# Minibinder variants against the fatty acid metabolism regulator protein

The target is the fatty acid metabolism regulator protein from Actinomycetes.

Target sequence: MRSESGSIGRSGTFTEAARRAQIMDAAIATVNDVGYHRASLAQIAARAGIAKSIISYHFEGKEQLLLYVIDEVFTGVEEATRAAVAAAVAAADDPAARLAAFARGYLTFVRDHREEMIAAVEIAVSHRDGDGVPLYLAESDEENALLEGMVADGIAAGQFRQVDLTVARTTVIHALDGALTRSQIDAGVDLDAYGDQLIPMLLAALGYRPDG

Starting binder sequence: GYTRLDSQRFFYIIGALVKRMSELVNNGEDPEEVLRLNKRFDEVAKMYKETGVVTRVFSYLLKGKNRVMEKFRAQ

Structure prediction before any mutation:
């Protein structure tokens, strides 16, 4: 029975993962309730129904915990958009369809993870590092490459007009982020219907013409 | 390969390392520890990248670490 390689107890690992999820859910709710600056580990602990010391066991303070939250949310967005694009590729290898799938995947994630996205945006606009650099200005070459690659492929295929890839990416992403803002202004917004309007507008802006 | 739980652990370590390095450099303390922590950051960052997609949050922490090291070397 003995020699547990890695020395991780079986019940401890299961409980640990559930505990971290509980803490992250409470952090999201707390940030959405009081904002980044007023959120405290004590408030998060109270919402989770656990002692503050349990949070301290998993995370070294509010800042580290909230960076975990936003990293998890952005990972989820990347996974959802990549999965949507992969499904479109499997159906047909069409750059315009890939971009439409990317946008639909993004909006579906916003619809299904609204509270997580709101918290992530609040963290991004509020957090500053030791040099005062705001988190919301951060970019990843890997995140950017997916979207820019689809635009570039559409240009090469003659589906899109010549455009600067950075401007195209920025336009698409900010338009999609506007859907989240719209949902905060109007909680009843139908993001599926919103996407049915937005996605053709985005493709048209790139010069795409659905051929008959 | 590494799991999602490993990714969370690596991200935690990266954040803690940048915080500690920044404290030491800002206080002008323990230059050998700064160098050791920087080496450790690079090792763990490599492991984190192997777990999947490199998010903008990781890129942000990496750029922050590079600025800390620029200040360190200017001292």
């Amino acid at each position: 029975m003995r020699s547990e390689s890695g020395s991780i107890g079986r019940s401890g690992t299961f409980t640990e993962a559930a505990r971290r999820a509980q803490i992250m859910d409470a952090a999201i709710a707390t940030v959405n309730d009081v904002g980044y600056h007023r959120a405290s580990l004590a408030q998060i602990a109270a919402r989770a129904g656990i002692a503050k010391s349990i949070i301290s066991y998993h995370f070294e303070g509010k800042e580290q915990l909230l960076l975990y939250v936003i990293d998890e949310v952005f990972t989820g967005v990347e996974e959802a958009t990549r999965a949507a694009v992969a499904a479109a590729v499997a159906a047909a290898d069409d750059p315009a369809a890939r971009l439409a799938a990317f946008a639909r995947g993004y909006l579906t994630f916003v619809r299904d993870h609204r509270e997580e996205m709101i918290a992530a945006v609040e963290i991004a606009v509020s957090h500053r590092d030791g040099d005062g650099v705001p988190l919301y200005l951060a970019e990843s070459d890997e995140e950017n490459a997916l979207l820019e690659g689809m635009v570039a492929d559409g240009i090469a295929a003659g589906q899109f007009r010549q455009v600067d890839l950075t401007v195209a990416r920025t336009t698409v992403i900010h338009a999609l982020d506007g859907a989240l803002t719209r949902s905060q202004i109007d909680a009843g917004v139908d993001l599926d219907a919103y996407g049915d309007q937005l996605i053709p507008m985005l493709l048209a802006a790139l010069g795409y013409r659905p051929d008959g | 390969g590494y799991t999602r739980l490993d990714s969370q652990r690596f991200f935690y370590i990266i954040g803690a390392l940048v915080k500690r390095m920044s404290e030491l450099v800002n206080n002008g303390e323990d230059p050998e520890e700064v160098l050791r922590l920087n080496k450790r950051f690079d090792e763990v960052a490599k492991m984190y990248k192997e777990t999947g997609v490199v998010t903008r949050v990781f890129s942000y922490l990496l750029k922050g670490k590079n600025r800390v090291m620029e200040k360190f070397r200017a001292q």

The structures and binding effects described here, however plausible, are computed rather than measured.

## G64→Y

Swapping G64→Y in helix 3 of the starting binder is predicted to strengthen binding. Glycine makes no lasting contact, whereas tyrosine lies against the target loop at D129, G130 and D131. The ring probably covers unused surface, outweighing a lost contact between binder R67 and target V133. This variant becomes the template, the design on which further swaps are made.

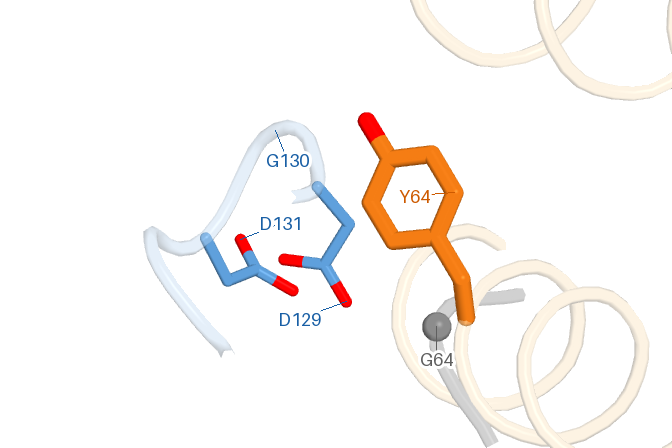
G64→Y, with the old residue in gray, the new side chain in orange and target D129, G130 and D131 in blue. The close-ups each come from a single predicted structure, whose polar contacts are dashed; the description keeps to bonds found in a majority of the models.

## A16→H

With A16→H in binder helix 1, predicted affinity is about the same as the template's. Alanine only grazes target E60 and Q64, while histidine rests against E60 and hydrogen-bonds to it. The new bond may merely replace those that both groups would make with water. The template keeps A16.

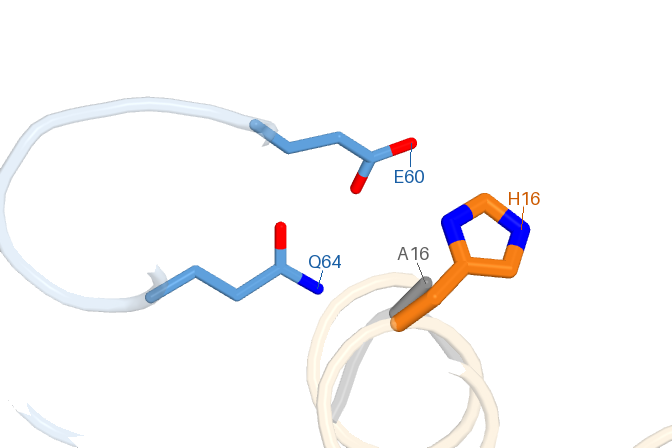
A16→H beside target E60 and Q64.

## R56→K

The helix 3 swap R56→K is predicted to be tolerated, without benefit. Lysine preserves arginine's packing against target F74, A138 and E139 but gives up its contacts with E143, including a salt bridge. Binder K19 also loses its hydrogen bond to the backbone of target E60. The salt bridge appears dispensable while the packing remains. R56 stays.

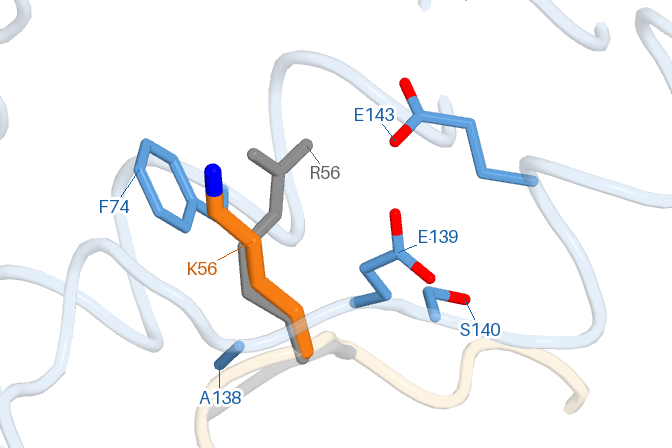
R56→K among target F74, A138, E139, S140 and E143.

## F11→Y

Adding a hydroxyl through F11→Y, in helix 1, leaves predicted affinity essentially unchanged. Phenylalanine sits against target L67, Y68 and D71; tyrosine loses L67 but hydrogen-bonds to D71. Nearby contacts also shift: binder S7 replaces Q8 as a hydrogen-bond partner of target E72, and binder R4 leaves target T75 and E79. Gains and losses plausibly cancel, and F11 is retained.

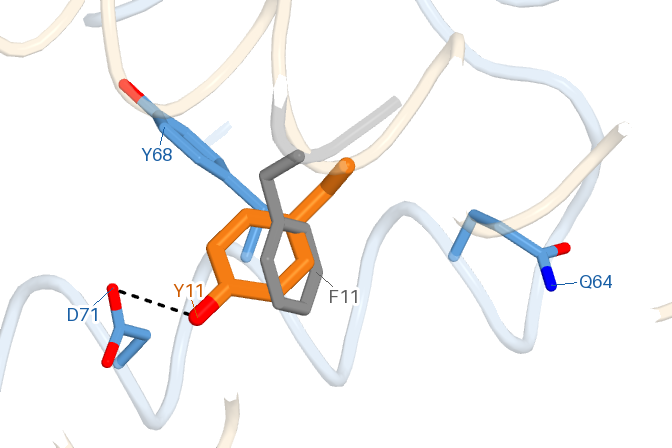
F11→Y near target Q64, Y68 and D71, with the old binder superimposed on the new pose.

## V54→S

V54→S, in the binder loop between helices 2 and 3, is predicted to be neutral. Like valine, serine touches target E142 and has a backbone hydrogen bond with S140. It adds hydrogen bonds with target E78 and E142, while binder R56 loses part of its hold on target E143. The extra polar contacts bring no net gain, so the template is unchanged.

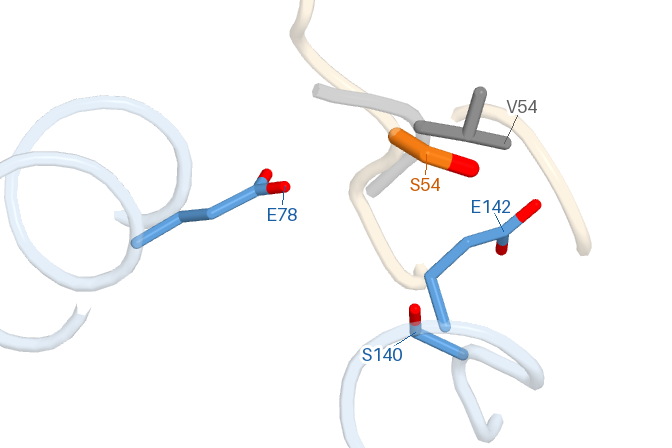
V54→S with target E78, S140 and E142.

## Y60→W

Predicted affinity is far lower after Y60→W in helix 3. Tyrosine nestles among target H127, D129, V133, P134, L135 and A138, hydrogen-bonding to the backbone of D129 and V133. Tryptophan reaches target L67 and R128 too, but loses the D129 bond and the packing against V133.

Those losses alone hardly explain so large a drop. The bulkier ring may crowd the site, since touching more residues need not mean fitting better. Y60 remains.

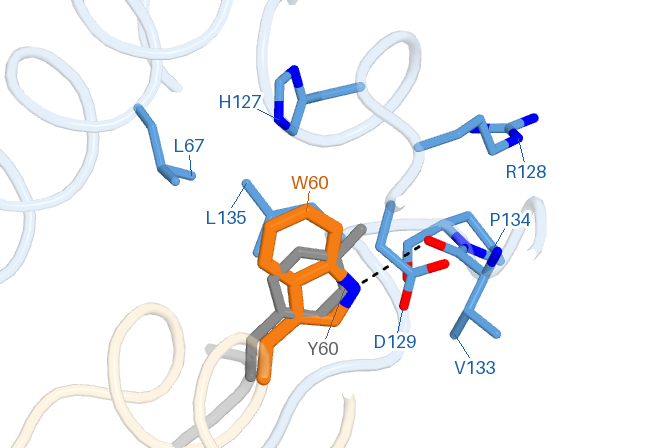
Y60→W amid target L67, H127, R128, D129, V133, P134 and L135.

## Y60→Q

At the same binder position, Y60→Q is predicted to weaken binding. Of tyrosine's contacts, glutamine retains only the hydrogen bond to the backbone of target V133 and the packing against L135. A smaller, polar side chain probably makes a poor partner for the nonpolar parts of this target loop. The swap is not carried forward.

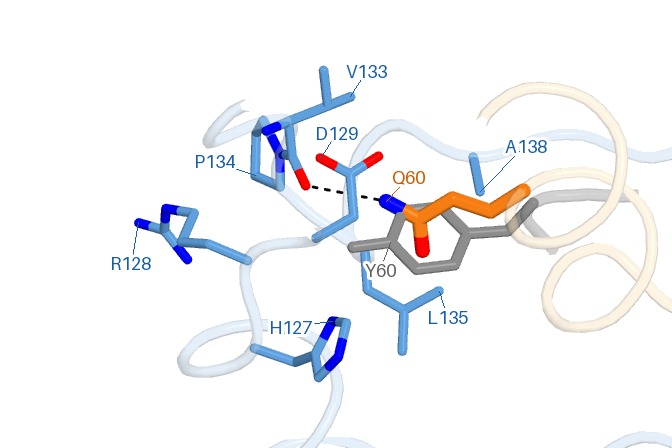
Y60→Q facing the target loop, including H127, D129, V133 and L135.

## Y12→L

The variant with Y12→L in helix 1 has higher predicted affinity. In the template, tyrosine touches target F59 and has a backbone hydrogen bond with Q64. Leucine keeps both interactions and also fits against target Q64 and Y68. Its compact, branched side chain seems to suit this surface better than a long, flat ring does. L12 joins Y64 in the template.

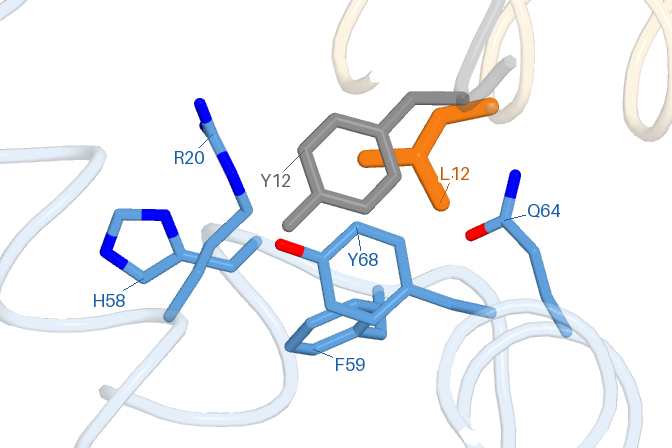
Y12→L among target R20, H58, F59, Q64 and Y68.

## V54→H

Back in the binder loop, V54→H makes no appreciable difference to predicted binding. Histidine maintains valine's contacts with target S140 and E142 and adds a backbone hydrogen bond with E78, which binder V53 no longer touches. Valine, serine and histidine all fare alike, suggesting that this position works mainly through its backbone. V54 stays.

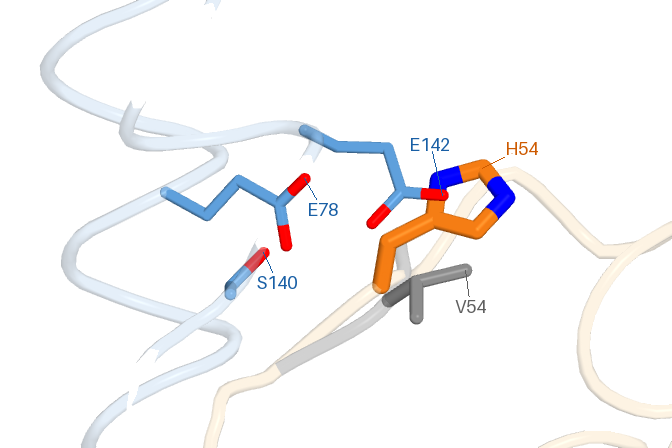
V54→H next to target E78, S140 and E142.

## R4→T

R4→T, near the start of helix 1, is predicted to be tolerated. Arginine forms salt bridges with target E72 and E79 and leans on T75. Threonine makes no persistent contact, and binder Q8 loses its hold on target E72 as well. The contacts do not explain why this costs so little, though salt bridges exposed to water often contribute weakly. With nothing gained, the template keeps R4.

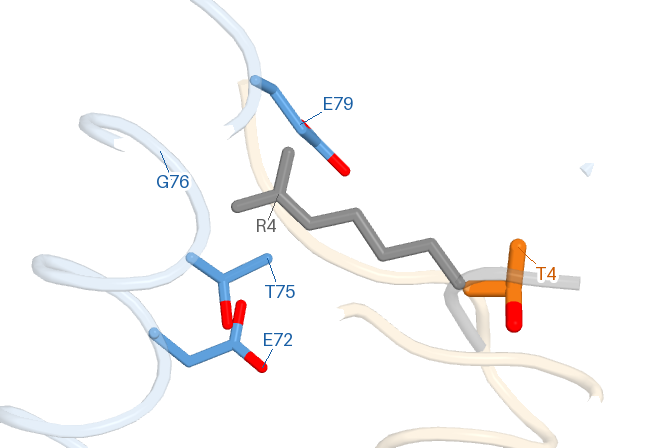
R4→T opposite target E72, T75, G76 and E79.

## Y60→M

For Y60→M in helix 3, predicted affinity roughly matches the template's. Methionine makes none of tyrosine's hydrogen bonds but lies against target L67, H127 and L135. Binder S59 gains a hydrogen bond to the backbone of target E139, which may partly compensate.

Read alongside glutamine and tryptophan, this suggests that the site needs a largely nonpolar side chain that fits, more than it needs particular hydrogen bonds. The template still carries Y60.

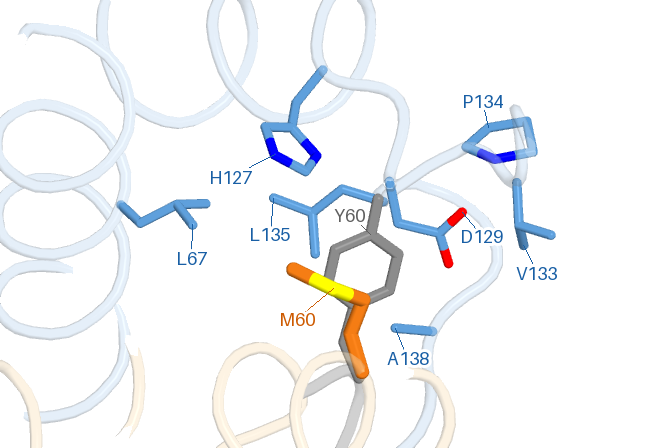
Y60→M with target L67, H127, L135 and neighboring loop residues.

## G15→V

The helix 1 swap G15→V is predicted to be advantageous. Where glycine has no stable partner, valine meets Q64 and L67 on a target helix. It probably fills a gap and buries nonpolar surface. Replacing a flexible glycine may also steady the binder's own helix, although this variant cannot separate the two effects. V15 enters the template.

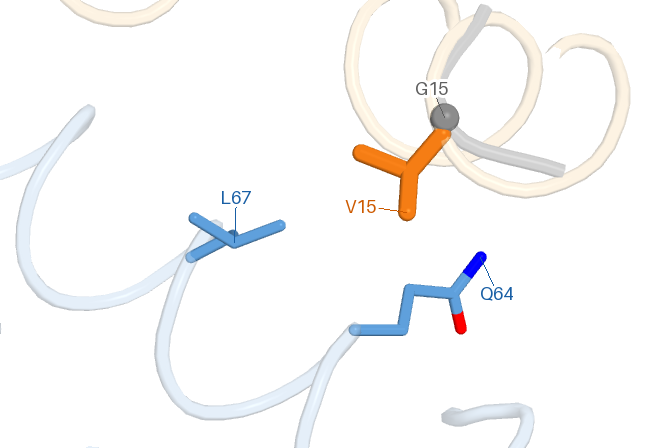
G15→V beside target Q64 and L67.

## R9→N

Predicted binding holds steady with R9→N in helix 1. Arginine forms a salt bridge with target E16 but also sits near the positive charge of target R20. Asparagine removes both the attraction and the repulsion, hydrogen-bonding to R20 instead. The trade appears even, and R9 is kept.

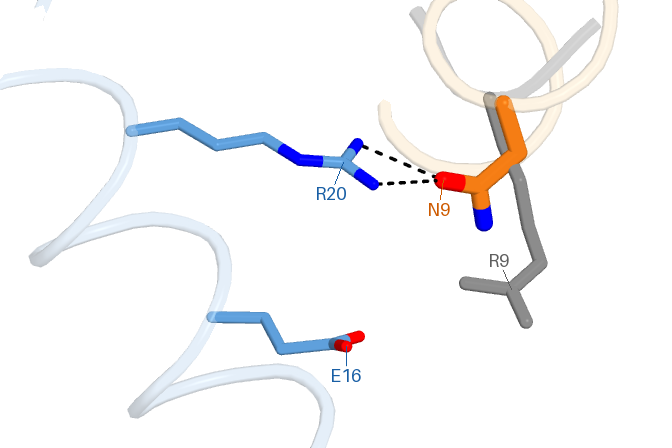
R9→N near target E16 and R20.

## V53→E

In the binder loop, V53→E is predicted to be tolerated, with no advantage. Valine rests against target T75 and E78. Glutamate gives up that packing and puts a negative charge near target E79, while binder V54 parts from target S140 and E142. These changes look unfavorable and do not account for the outcome; perhaps this edge of the interface contributes little. V53 remains.

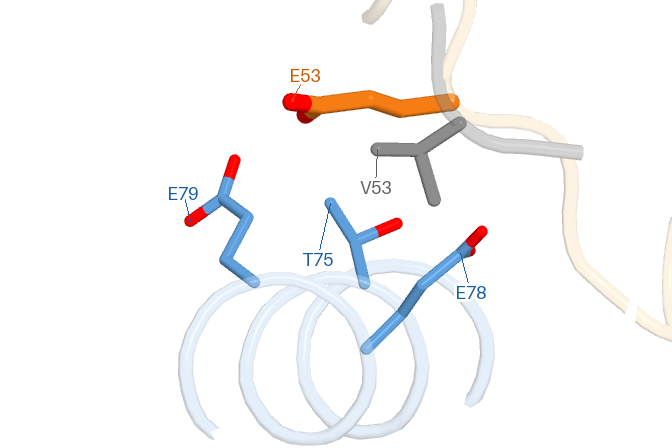
V53→E alongside target T75, E78 and E79.

## L5→F

L5→F in helix 1 leaves predicted affinity about where it is. Leucine touches target A17, and the larger phenylalanine reaches T13 as well. The added contact may be too shallow to bury much surface. The template retains L5.

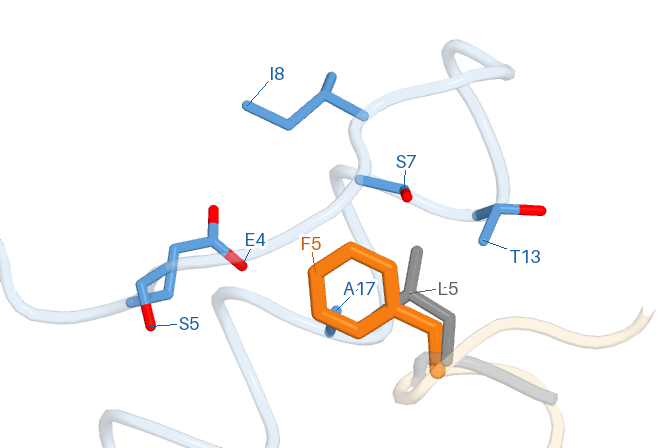
L5→F with target T13, A17 and residues nearer the target's N-terminus.

## The final design

The best design combines G64→Y, Y12→L and G15→V. Its predicted affinity is far higher than the starting binder's, and its interface is modelled with confidence.

Final binder sequence: GYTRLDSQRFFLIIVALVKRMSELVNNGEDPEEVLRLNKRFDEVAKMYKETGVVTRVFSYLLKYKNRVMEKFRAQ

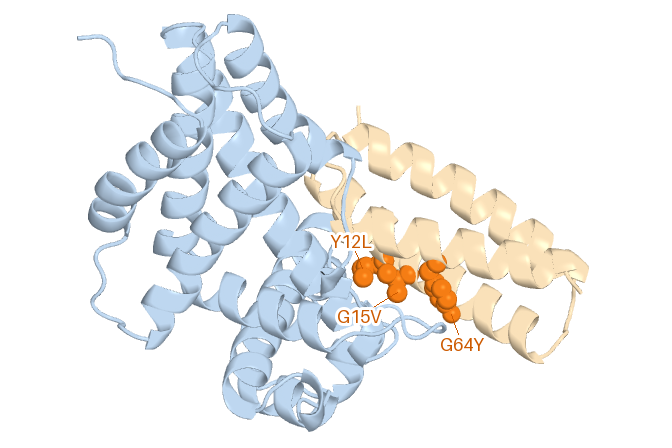
The whole final complex, with the target pale blue, the binder pale orange and the side chains changed from the start as orange spheres.

## What this target wants from a binder

The predictions favor well-fitted packing in two regions. Along the target helix bearing Q64, L67 and Y68, they favor compact nonpolar side chains: leucine at binder position 12 and valine at 15, beside an aromatic ring at 11. At the target loop running from H127, they favor tyrosine over glycine at binder position 64, and tyrosine or methionine at 60. Glutamine and especially tryptophan are best avoided at 60, where polarity and excess bulk are the likely problems.

Binder Y48 and T55 hydrogen-bond to target D71, binder V57 lies against target I70 and F74, and binder R67 pairs with target D129 and D131. No variant alters these binder residues, so their importance is untested.

Binder positions 4, 5, 9, 16, 53, 54 and 56 accept the alternatives tried, and adding hydrogen bonds or removing salt bridges there scarcely changes predicted affinity. Against this acidic surface, the predictions favor filling gaps with side chains of suitable shape over collecting more polar contacts.